# A nanobody against a bacterial KTSC domain-containing protein

The target, a KTSC domain-containing protein: MSERVRVQSSNLDWVEYDSETEQLTIGFKDASVYRYDHVPAAIYDGLLRAASHGGYFSSHIKTVYHFAKVR

The starting nanobody: EVQLVESGGGLVQPGGSLRLSCAASGFTFSDYDMSWVRQAPGKGLEWVSYISSIDGFTNYADSVKGRFTISRDNSKNTLYLQMNSLRAEDTASYYCARDTDKPRSYDVWGQGTLVTVSS

In silico complex, binder last:
């Protein structure tokens, strides 16, 4: 249904998006994992294409969507 | 030594305004996302507002949206919170906090400044 995509970032390790549930899961370099709910596909596409993955997260995702720490 | 020092709290009447300041030292202020977090007497911590270091994006808790404005001046290493249309439920200790890269996670805290909204 979805797969992890590794990203180049000082802070983020991988991202995983399920377009059917609109859940975005983010793994950080320290092995912590957070899940964001109701994330539009356009936001995920923007994250993948951003020049700075950490910068995009910080401004478009971090405080915008409901989240839960998974691990 | 990494420090955040809040100021500007005090007693104010309902409907009044206050401007809080937070002086940062000991780190590269412009590199860090910053938040204001408050604690009402006898209550838990409540996130109030956020400003990104990258592009200056801001966000607010619903309870303060439209009344509070977060800003930063990187040349002065200072974070601000302009509080307008204050209500009794805004009474709290207000903390300046340095965000980590994770949501609702802070690794440096100020001592807090007390805001009391009362007739």
């Amino acid at each position: 249904m979805s797969e992890r995509v590794r990203v180049q970032s000082s802070n983020l390790d991988w991202v995983e998006y399920d377009s059917e549930t609109e859940q975005l899961t983010i793994g950080f370099k320290d092995a912590s994992v957070y899940r964001y709910d109701h994330v539009p596909a356009a936001i995920y596409d923007g994250l993948l294409r951003a020049a700075s993955h950490g910068g995009y997260f910080s401004s478009h995702i971090k405080t915008v969507y409901h989240f839960a720490k998974v691990r | 030594e990494v420090q955040l020092v809040e100021s500007g709290g005090g007693l104010v009447q309902p409907g009044g305004s206050l401007r809080l300041s937070c002086a940062a030292s000991g780190f590269t202020f412009s590199d860090y996302d910053m938040s204001w977090v408050r604690q009402a007497p006898g209550k838990g911590l409540e996130w109030v507002s956020y400003i990104s270091s990258i592009d200056g994006f801001t966000n607010y808790a619903d309870s303060v949206k439209g009344r509070f404005t977060i800003s930063r001046d990187n040349s002065k290493n200072t974070l601000y919170l302009q509080m307008n249309s204050l209500r009794a439920e805004d009474t709290a200790s207000y903390y300046c906090a340095r965000d980590t890269d994770k949501p609702r996670s802070y690794d440096v805290w100020g001592q807090g400044t007390l805001v009391t909204v009362s007739s």

Residues are numbered sequentially along each chain, without an antibody numbering scheme. The nanobody's CDR2 lay along a helical stretch of the target containing Ser58 and Ser59 and the following loop, Lys62 to Val64. CDR3 reached the target's strand aromatics Phe28, Tyr34 and Phe67, with Asn11 and Asp30 in nearby loops.

All structures and binding changes came from a prediction model, and none was measured. Each round made replacements in the template, the best binder so far.

## Round 1: Asn59Lys and Asp101Ile

Binder Asn59, in CDR2, had hydrogen-bonded to target Thr63, including its backbone, while Asp101, in CDR3, rested against target Asn11 and Phe28. Replacing both was a large predicted loss for binding. No reliable complex emerged, so neither replacement could be singled out, and the template stood.

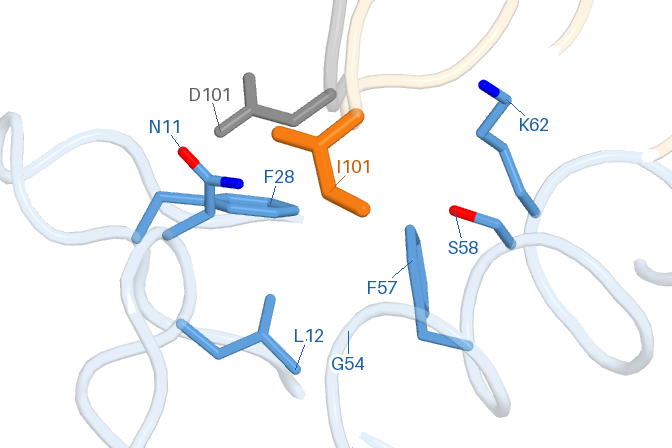
Asp101Ile near target Asn11, Phe28 and Phe57, with the old side chain gray, the new one orange and target residues blue. Dashes in these pictures mark polar contacts in a single prediction; only those that persist from model to model count as bonds in the text.

## Round 2: Ser52Asn

Binder Ser52, in CDR2, had hydrogen-bonded to target Ser59. Predicted binding after Ser52Asn was stronger, and the variant became the template. The asparagine bonded to both Ser58 and Ser59 of the target, although binder Asp33 gave up its bond to Ser58. A longer amide, able to donate and accept hydrogen bonds, probably suited the neighboring hydroxyls.

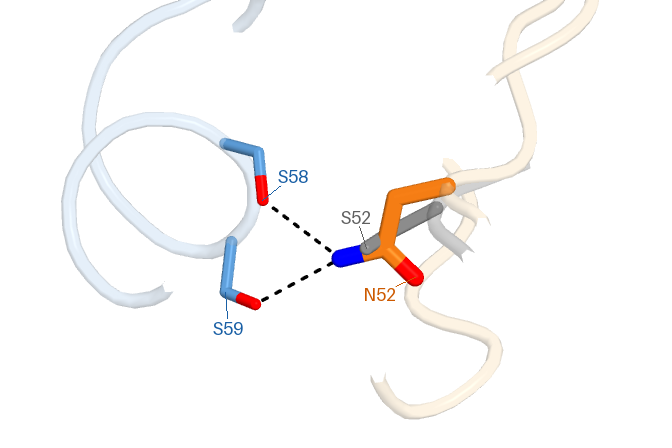
Ser52Asn beside target Ser58 and Ser59.

## Round 3: Ile54Tyr and Asp101Ile

Binder Ile54, in CDR2, had touched target Gly55, and Asp101 still lay against target Asn11 and Phe28. The variant's modelled grip tightened, and both replacements were carried forward.

Tyr54 covered target Ser52 as well as Gly55, and Ile101 added target Phe57 to its neighbors. Hydrocarbon plausibly suited this aromatic patch better than a carboxylate, though the credit could not be divided. The result also cast suspicion on Asn59Lys in round 1.

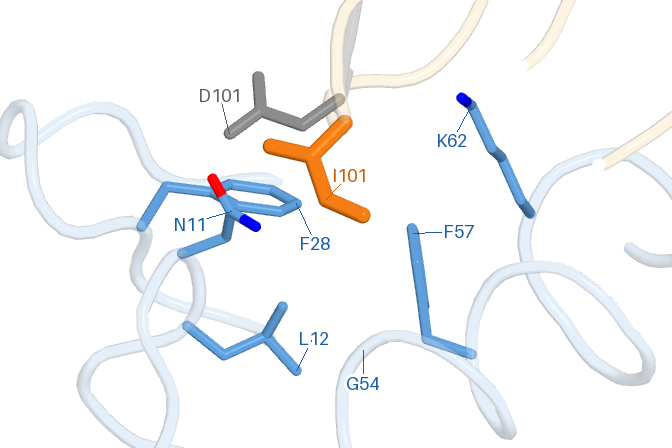
Asp101Ile among target Asn11, Phe28 and Phe57.

## Round 4: Tyr54Arg, Phe57Arg and Arg104Phe

Binder Tyr54 had covered target Ser52 and Gly55, binder Phe57 had leaned on target Ser59 and Val64, and Arg104, in CDR3, had met target Phe67. Predicted binding deteriorated sharply, and the variant was dropped. Its placement was too uncertain to assign contacts. Trading the CDR2 rings for flexible cations may have suited this uncharged surface poorly.

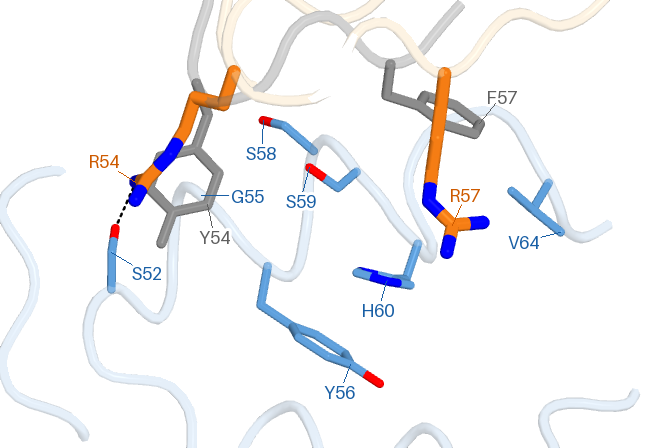
Tyr54Arg and Phe57Arg near target Ser52, Gly55, Ser59 and Val64.

## Round 5: Pro103Asp and Arg104His

Binder Pro103, in CDR3, had nestled among target Phe28, Tyr34, Tyr36 and Phe67, with Arg104 also against Phe67. The pair was a large predicted loss, leaving the template unchanged.

Asp103 hydrogen-bonded to target Tyr34 but left Phe28 and Tyr36, while His104 shifted to target Thr63 and binder Lys102 made a backbone bond to Tyr36. Binder Ile101 lost target Phe28 and Phe57, and binder Phe57 lost target Val64. The new polar bonds apparently did not repay the lost packing.

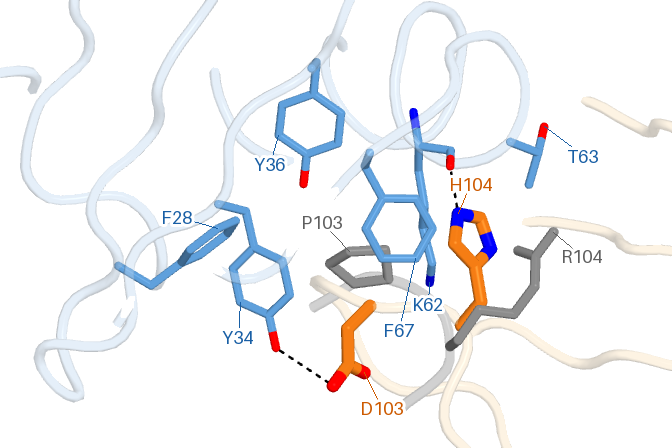
Pro103Asp and Arg104His near target Tyr34, Tyr36, Thr63 and Phe67.

## Round 6: Asn52Glu, Phe57Thr and Asn59Gln

In CDR2, Asn52 had bonded to target Ser58 and Ser59, Phe57 had lain against target Ser59 and Val64, and Asn59 had bonded to target Thr63. Binding afterward was predicted to be far weaker, and nothing was kept. The model found no dependable arrangement. Longer polar side chains may have overshot their partners, or the missing ring may have mattered.

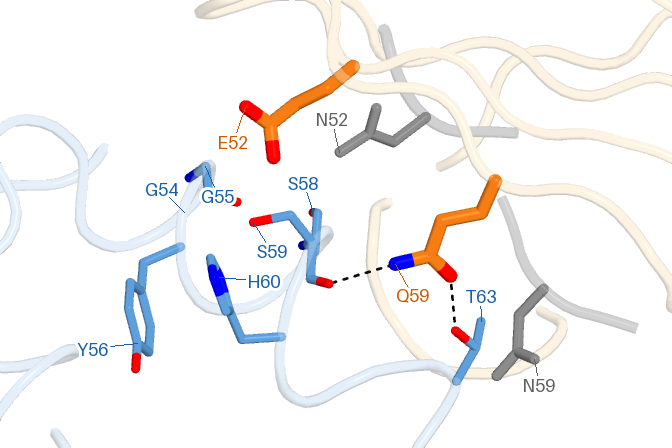
Asn52Glu and Asn59Gln near target Ser58, Ser59 and Thr63.

## Round 7: Pro103Asp

Binder Pro103, seated among the target's strand aromatics, was now replaced alone. The computed grip loosened greatly, and the template stood.

Asp103 again bonded to target Tyr34 while losing Phe28 and Tyr36. Binder Ile101 and Phe57 shed the same contacts as in round 5, so that disruption did not require His104. In this loop sequence, aspartate seemed unable to hold the arrangement that the rigid proline had supported.

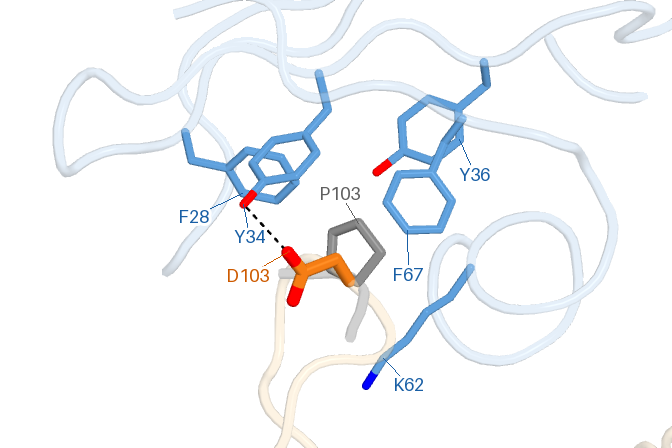
Pro103Asp among target Phe28, Tyr34, Tyr36 and Phe67.

## Round 8: Tyr50Ile and Thr100Ser

Binder Tyr50, in CDR2, had rested on target Lys62 and Thr63, and the backbone of Thr100, in CDR3, had bonded to Lys62. Modelled binding deteriorated markedly, and both replacements were discarded.

Ser100 kept the backbone bond, but Ile50 reached only Thr63. Binder Asp33 took over the bond to target Ser58 from Asn52, and binder Phe57 lost target Val64. Removing the ring beside the lysine was a likely cause, although Thr100Ser may have contributed.

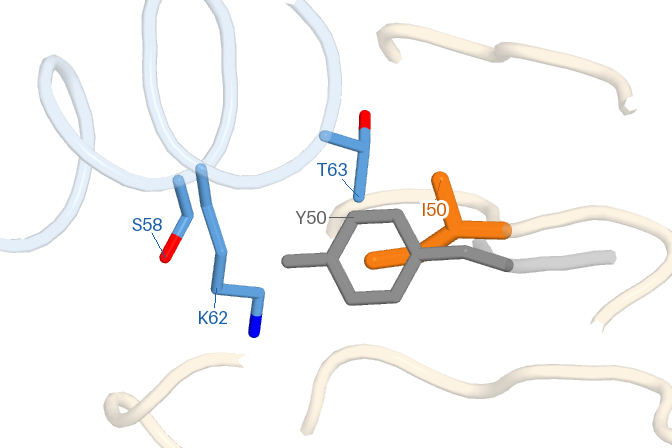
Tyr50Ile beside target Ser58, Lys62 and Thr63.

## Round 9: Asp99Tyr

Binder Asp99, in CDR3, had formed a salt bridge with target Lys62. Asp99Tyr was a large predicted loss and was not retained. The tyrosine lay against the lysine but could not balance its charge. With no other contact changes, the missing salt bridge was the likeliest explanation.

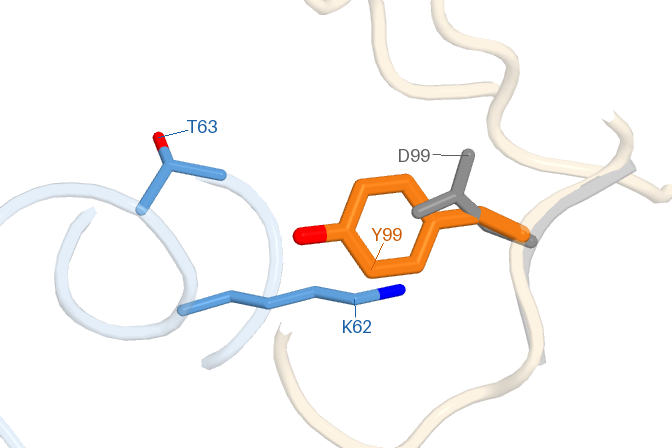
Asp99Tyr next to target Lys62 and Thr63.

## Round 10: Phe57Arg, Ile101Gln and Lys102Tyr

Binder Phe57 had touched target Ser59 and Val64, and Ile101 had touched target Asn11, Phe28 and Phe57. Lys102, in CDR3, had stretched across target Phe28 and Tyr34 to a salt bridge with Asp30. Predicted binding after these replacements was much weaker, so the template remained.

Arg57 bonded to the backbone of target Ser59 but left Val64, Gln101 lost target Phe57, and Tyr102 offered Asp30 only a hydrogen bond. Binder Tyr54 also lifted away, and Asp99 lost its bridge to target Lys62. The damage was probably cumulative.

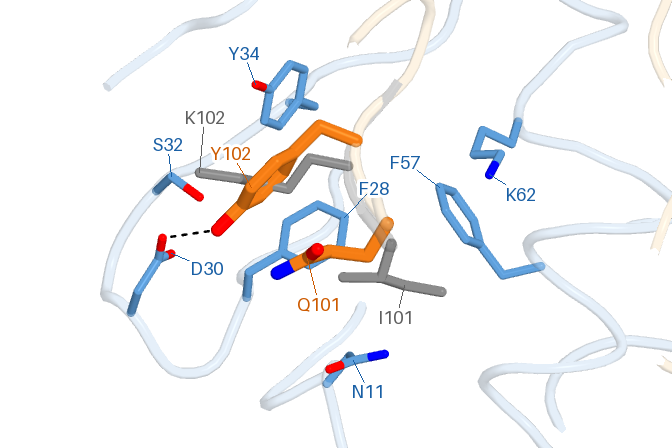
Lys102Tyr and Ile101Gln near target Asn11, Phe28, Asp30 and Tyr34.

## Round 11: Pro103Asp, Arg104Lys and Ser105Glu

In CDR3, Pro103 had sat among the target's aromatics and Arg104 against target Phe67, while Ser105 had no lasting contact. The predicted grip tightened, and this variant became the template.

Asp103 now hydrogen-bonded to target Tyr36 and the Thr63 backbone, lying against Lys62 and Phe67. Lys104 stayed on Phe67, Glu105 bonded to target Tyr34, and the backbone of Ile101 gained a bond to Lys62. The contrast with round 7 suggested that the new neighbors let aspartate settle where its carboxylate found better partners.

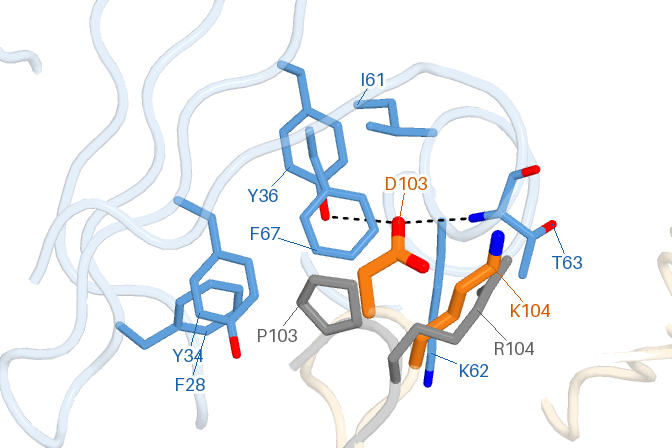
Pro103Asp and Arg104Lys near target Tyr36, Lys62, Thr63 and Phe67.

## Round 12: Asp33Ile, Tyr54Glu and Phe57Trp

Binder Asp33, in CDR1, had formed a salt bridge with target Lys62. Binder Tyr54 had covered target Ser52 and Gly55, and binder Phe57 had met target Ser59 and Val64. Computed binding deteriorated steeply, and the variant was set aside. Without a credible binding geometry, the lost salt bridge, the added charge and the bulkier ring all remained possible causes.

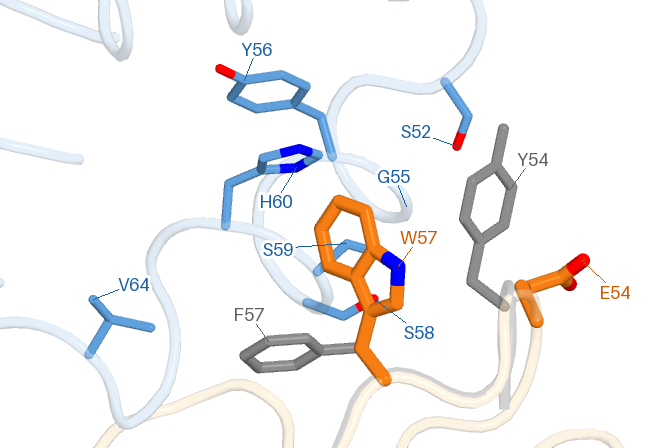
Phe57Trp and Tyr54Glu, with the variant laid onto the earlier design's pose, near target Ser52, Gly55, Ser59 and Val64.

## Round 13: Phe57Thr, Asp103Tyr and Lys104Arg

Binder Phe57 had leaned on target Ser59 and Val64, Asp103 had bonded to target Tyr36 and Thr63, and Lys104 had touched target Phe67. The combination was a large predicted loss and was rejected. The model could not place the nanobody reliably. Tyrosine may have crowded position 103, or threonine may have left a gap at 57.

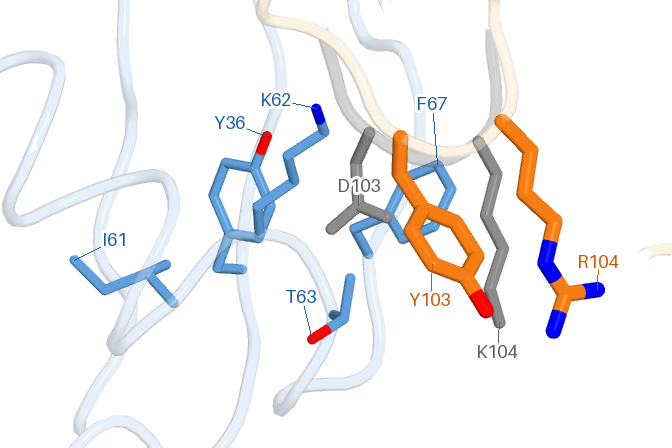
Asp103Tyr and Lys104Arg near target Tyr36, Thr63 and Phe67.

## Round 14: Asp55Gln

Binder Asp55, in CDR2, had hydrogen-bonded to target Ser59. Predicted binding after Asp55Gln was weaker, and aspartate was kept. The glutamine made no stable contact, although binder Asn52 gained a bond to the backbone of target Ser58. The short carboxylate was probably better placed to accept a bond from the serine hydroxyl.

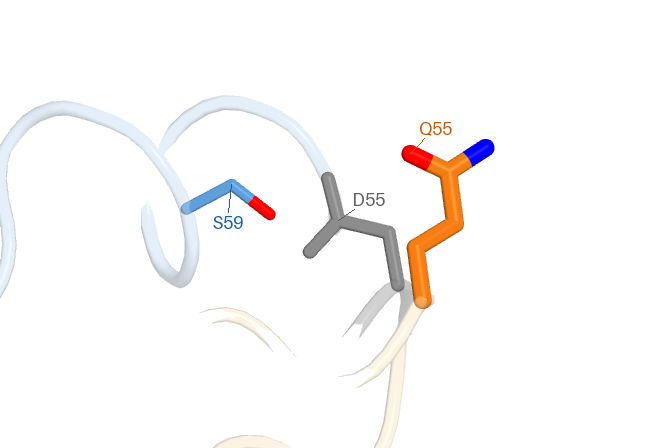
Asp55Gln beside target Ser59.

## Round 15: Asp103Pro and Glu105Asp

Binder Asp103 had bonded to target Tyr36 and Thr63, and Glu105 to target Tyr34. The modelled grip neither tightened nor loosened appreciably, and the template stayed.

Pro103 lay against target Tyr34, Tyr36 and Phe67, while the shorter Asp105 held no partner. Proline's packing apparently offset the lost hydrogen bonds, so the predicted advantage from round 11 did not strictly require Asp103 or Glu105.

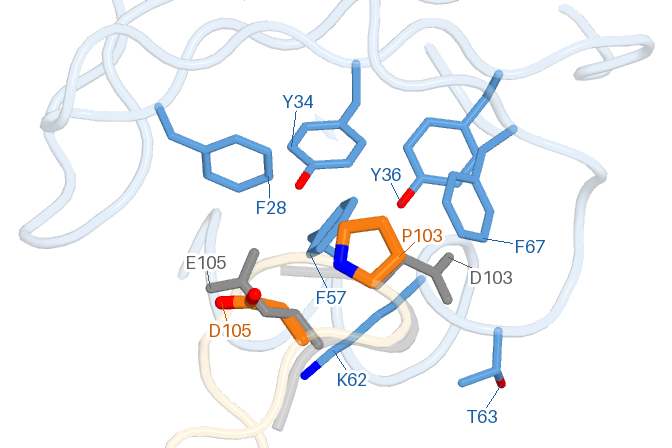
Asp103Pro and Glu105Asp near target Tyr34, Tyr36 and Phe67.

## Round 16: Lys102Asn and Asp103Ile

Binder Lys102 had formed a salt bridge with target Asp30, and Asp103 had bonded to target Tyr36 and Thr63. Predicted binding deteriorated severely, and neither replacement was adopted.

Asn102 hydrogen-bonded to target Asp30 and Ser32, and Ile103 lodged against target Tyr34, Tyr36, Lys62 and Phe67. Elsewhere, binder Trp47, Phe57 and Ile101 lost target Thr63, Val64 and Phe57, respectively. As in round 10, losing the charge pair was a plausible but unisolated cause.

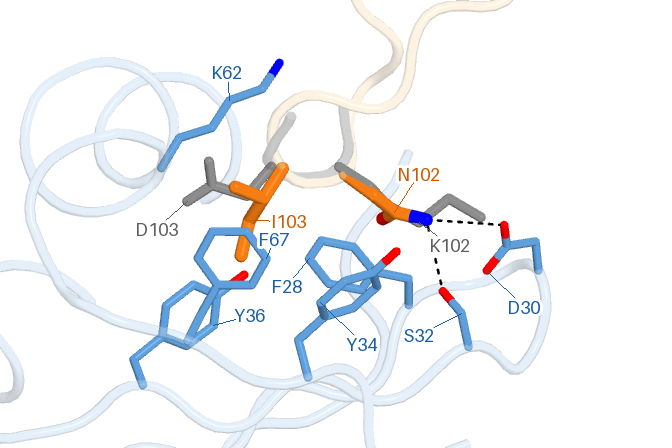
Asp103Ile and Lys102Asn near target Asp30, Ser32, Tyr34 and Tyr36.

## The final design and what the target favored

The best design came from round 11: EVQLVESGGGLVQPGGSLRLSCAASGFTFSDYDMSWVRQAPGKGLEWVSYINSYDGFTNYADSVKGRFTISRDNSKNTLYLQMNSLRAEDTASYYCARDTIKDKEYDVWGQGTLVTVSS

It carried Ser52Asn, Ile54Tyr, Asp101Ile, Pro103Asp, Arg104Lys and Ser105Glu. It was predicted to bind far better than the starting nanobody, with a confidently modelled interface.

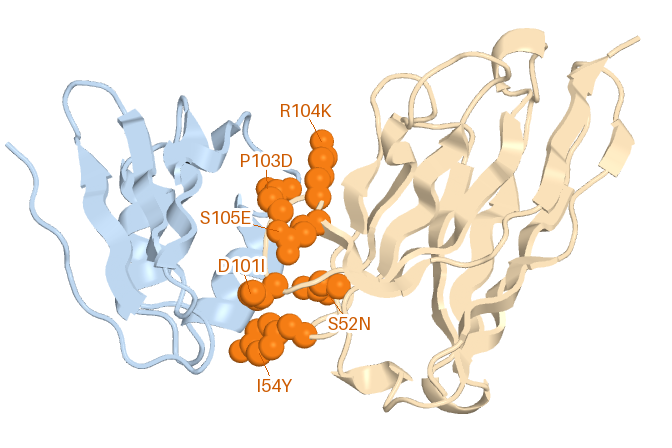
The whole final complex, with the target pale blue, the binder pale orange and side chains differing from the start shown as orange spheres.

The predictions favored surrounding target Lys62 with binder carboxylates at 33 and 99, a tyrosine at 50 and the backbone of 100 and 101. Single replacements gave the clearest support to Asp99 there, and to the short polar Asn52 and Asp55 at target Ser58 and Ser59. Less directly, the results favored binder Asn59 at target Thr63, and rings at 54 and 57 against target Gly55 and Val64.

On the target's aromatic face, the predictions favored a hydrophobic residue at binder position 101 and a lysine at 102 reaching target Asp30. Position 103 accepted proline, or aspartate when accompanied by Lys104 and Glu105.

The changes to avoid, by these predictions, were removing salt bridges, lengthening the polar side chains at binder positions 55 and 59, and introducing Asp103 alone. Every variant lacking binder Phe57 also fared far worse, though always with other replacements present.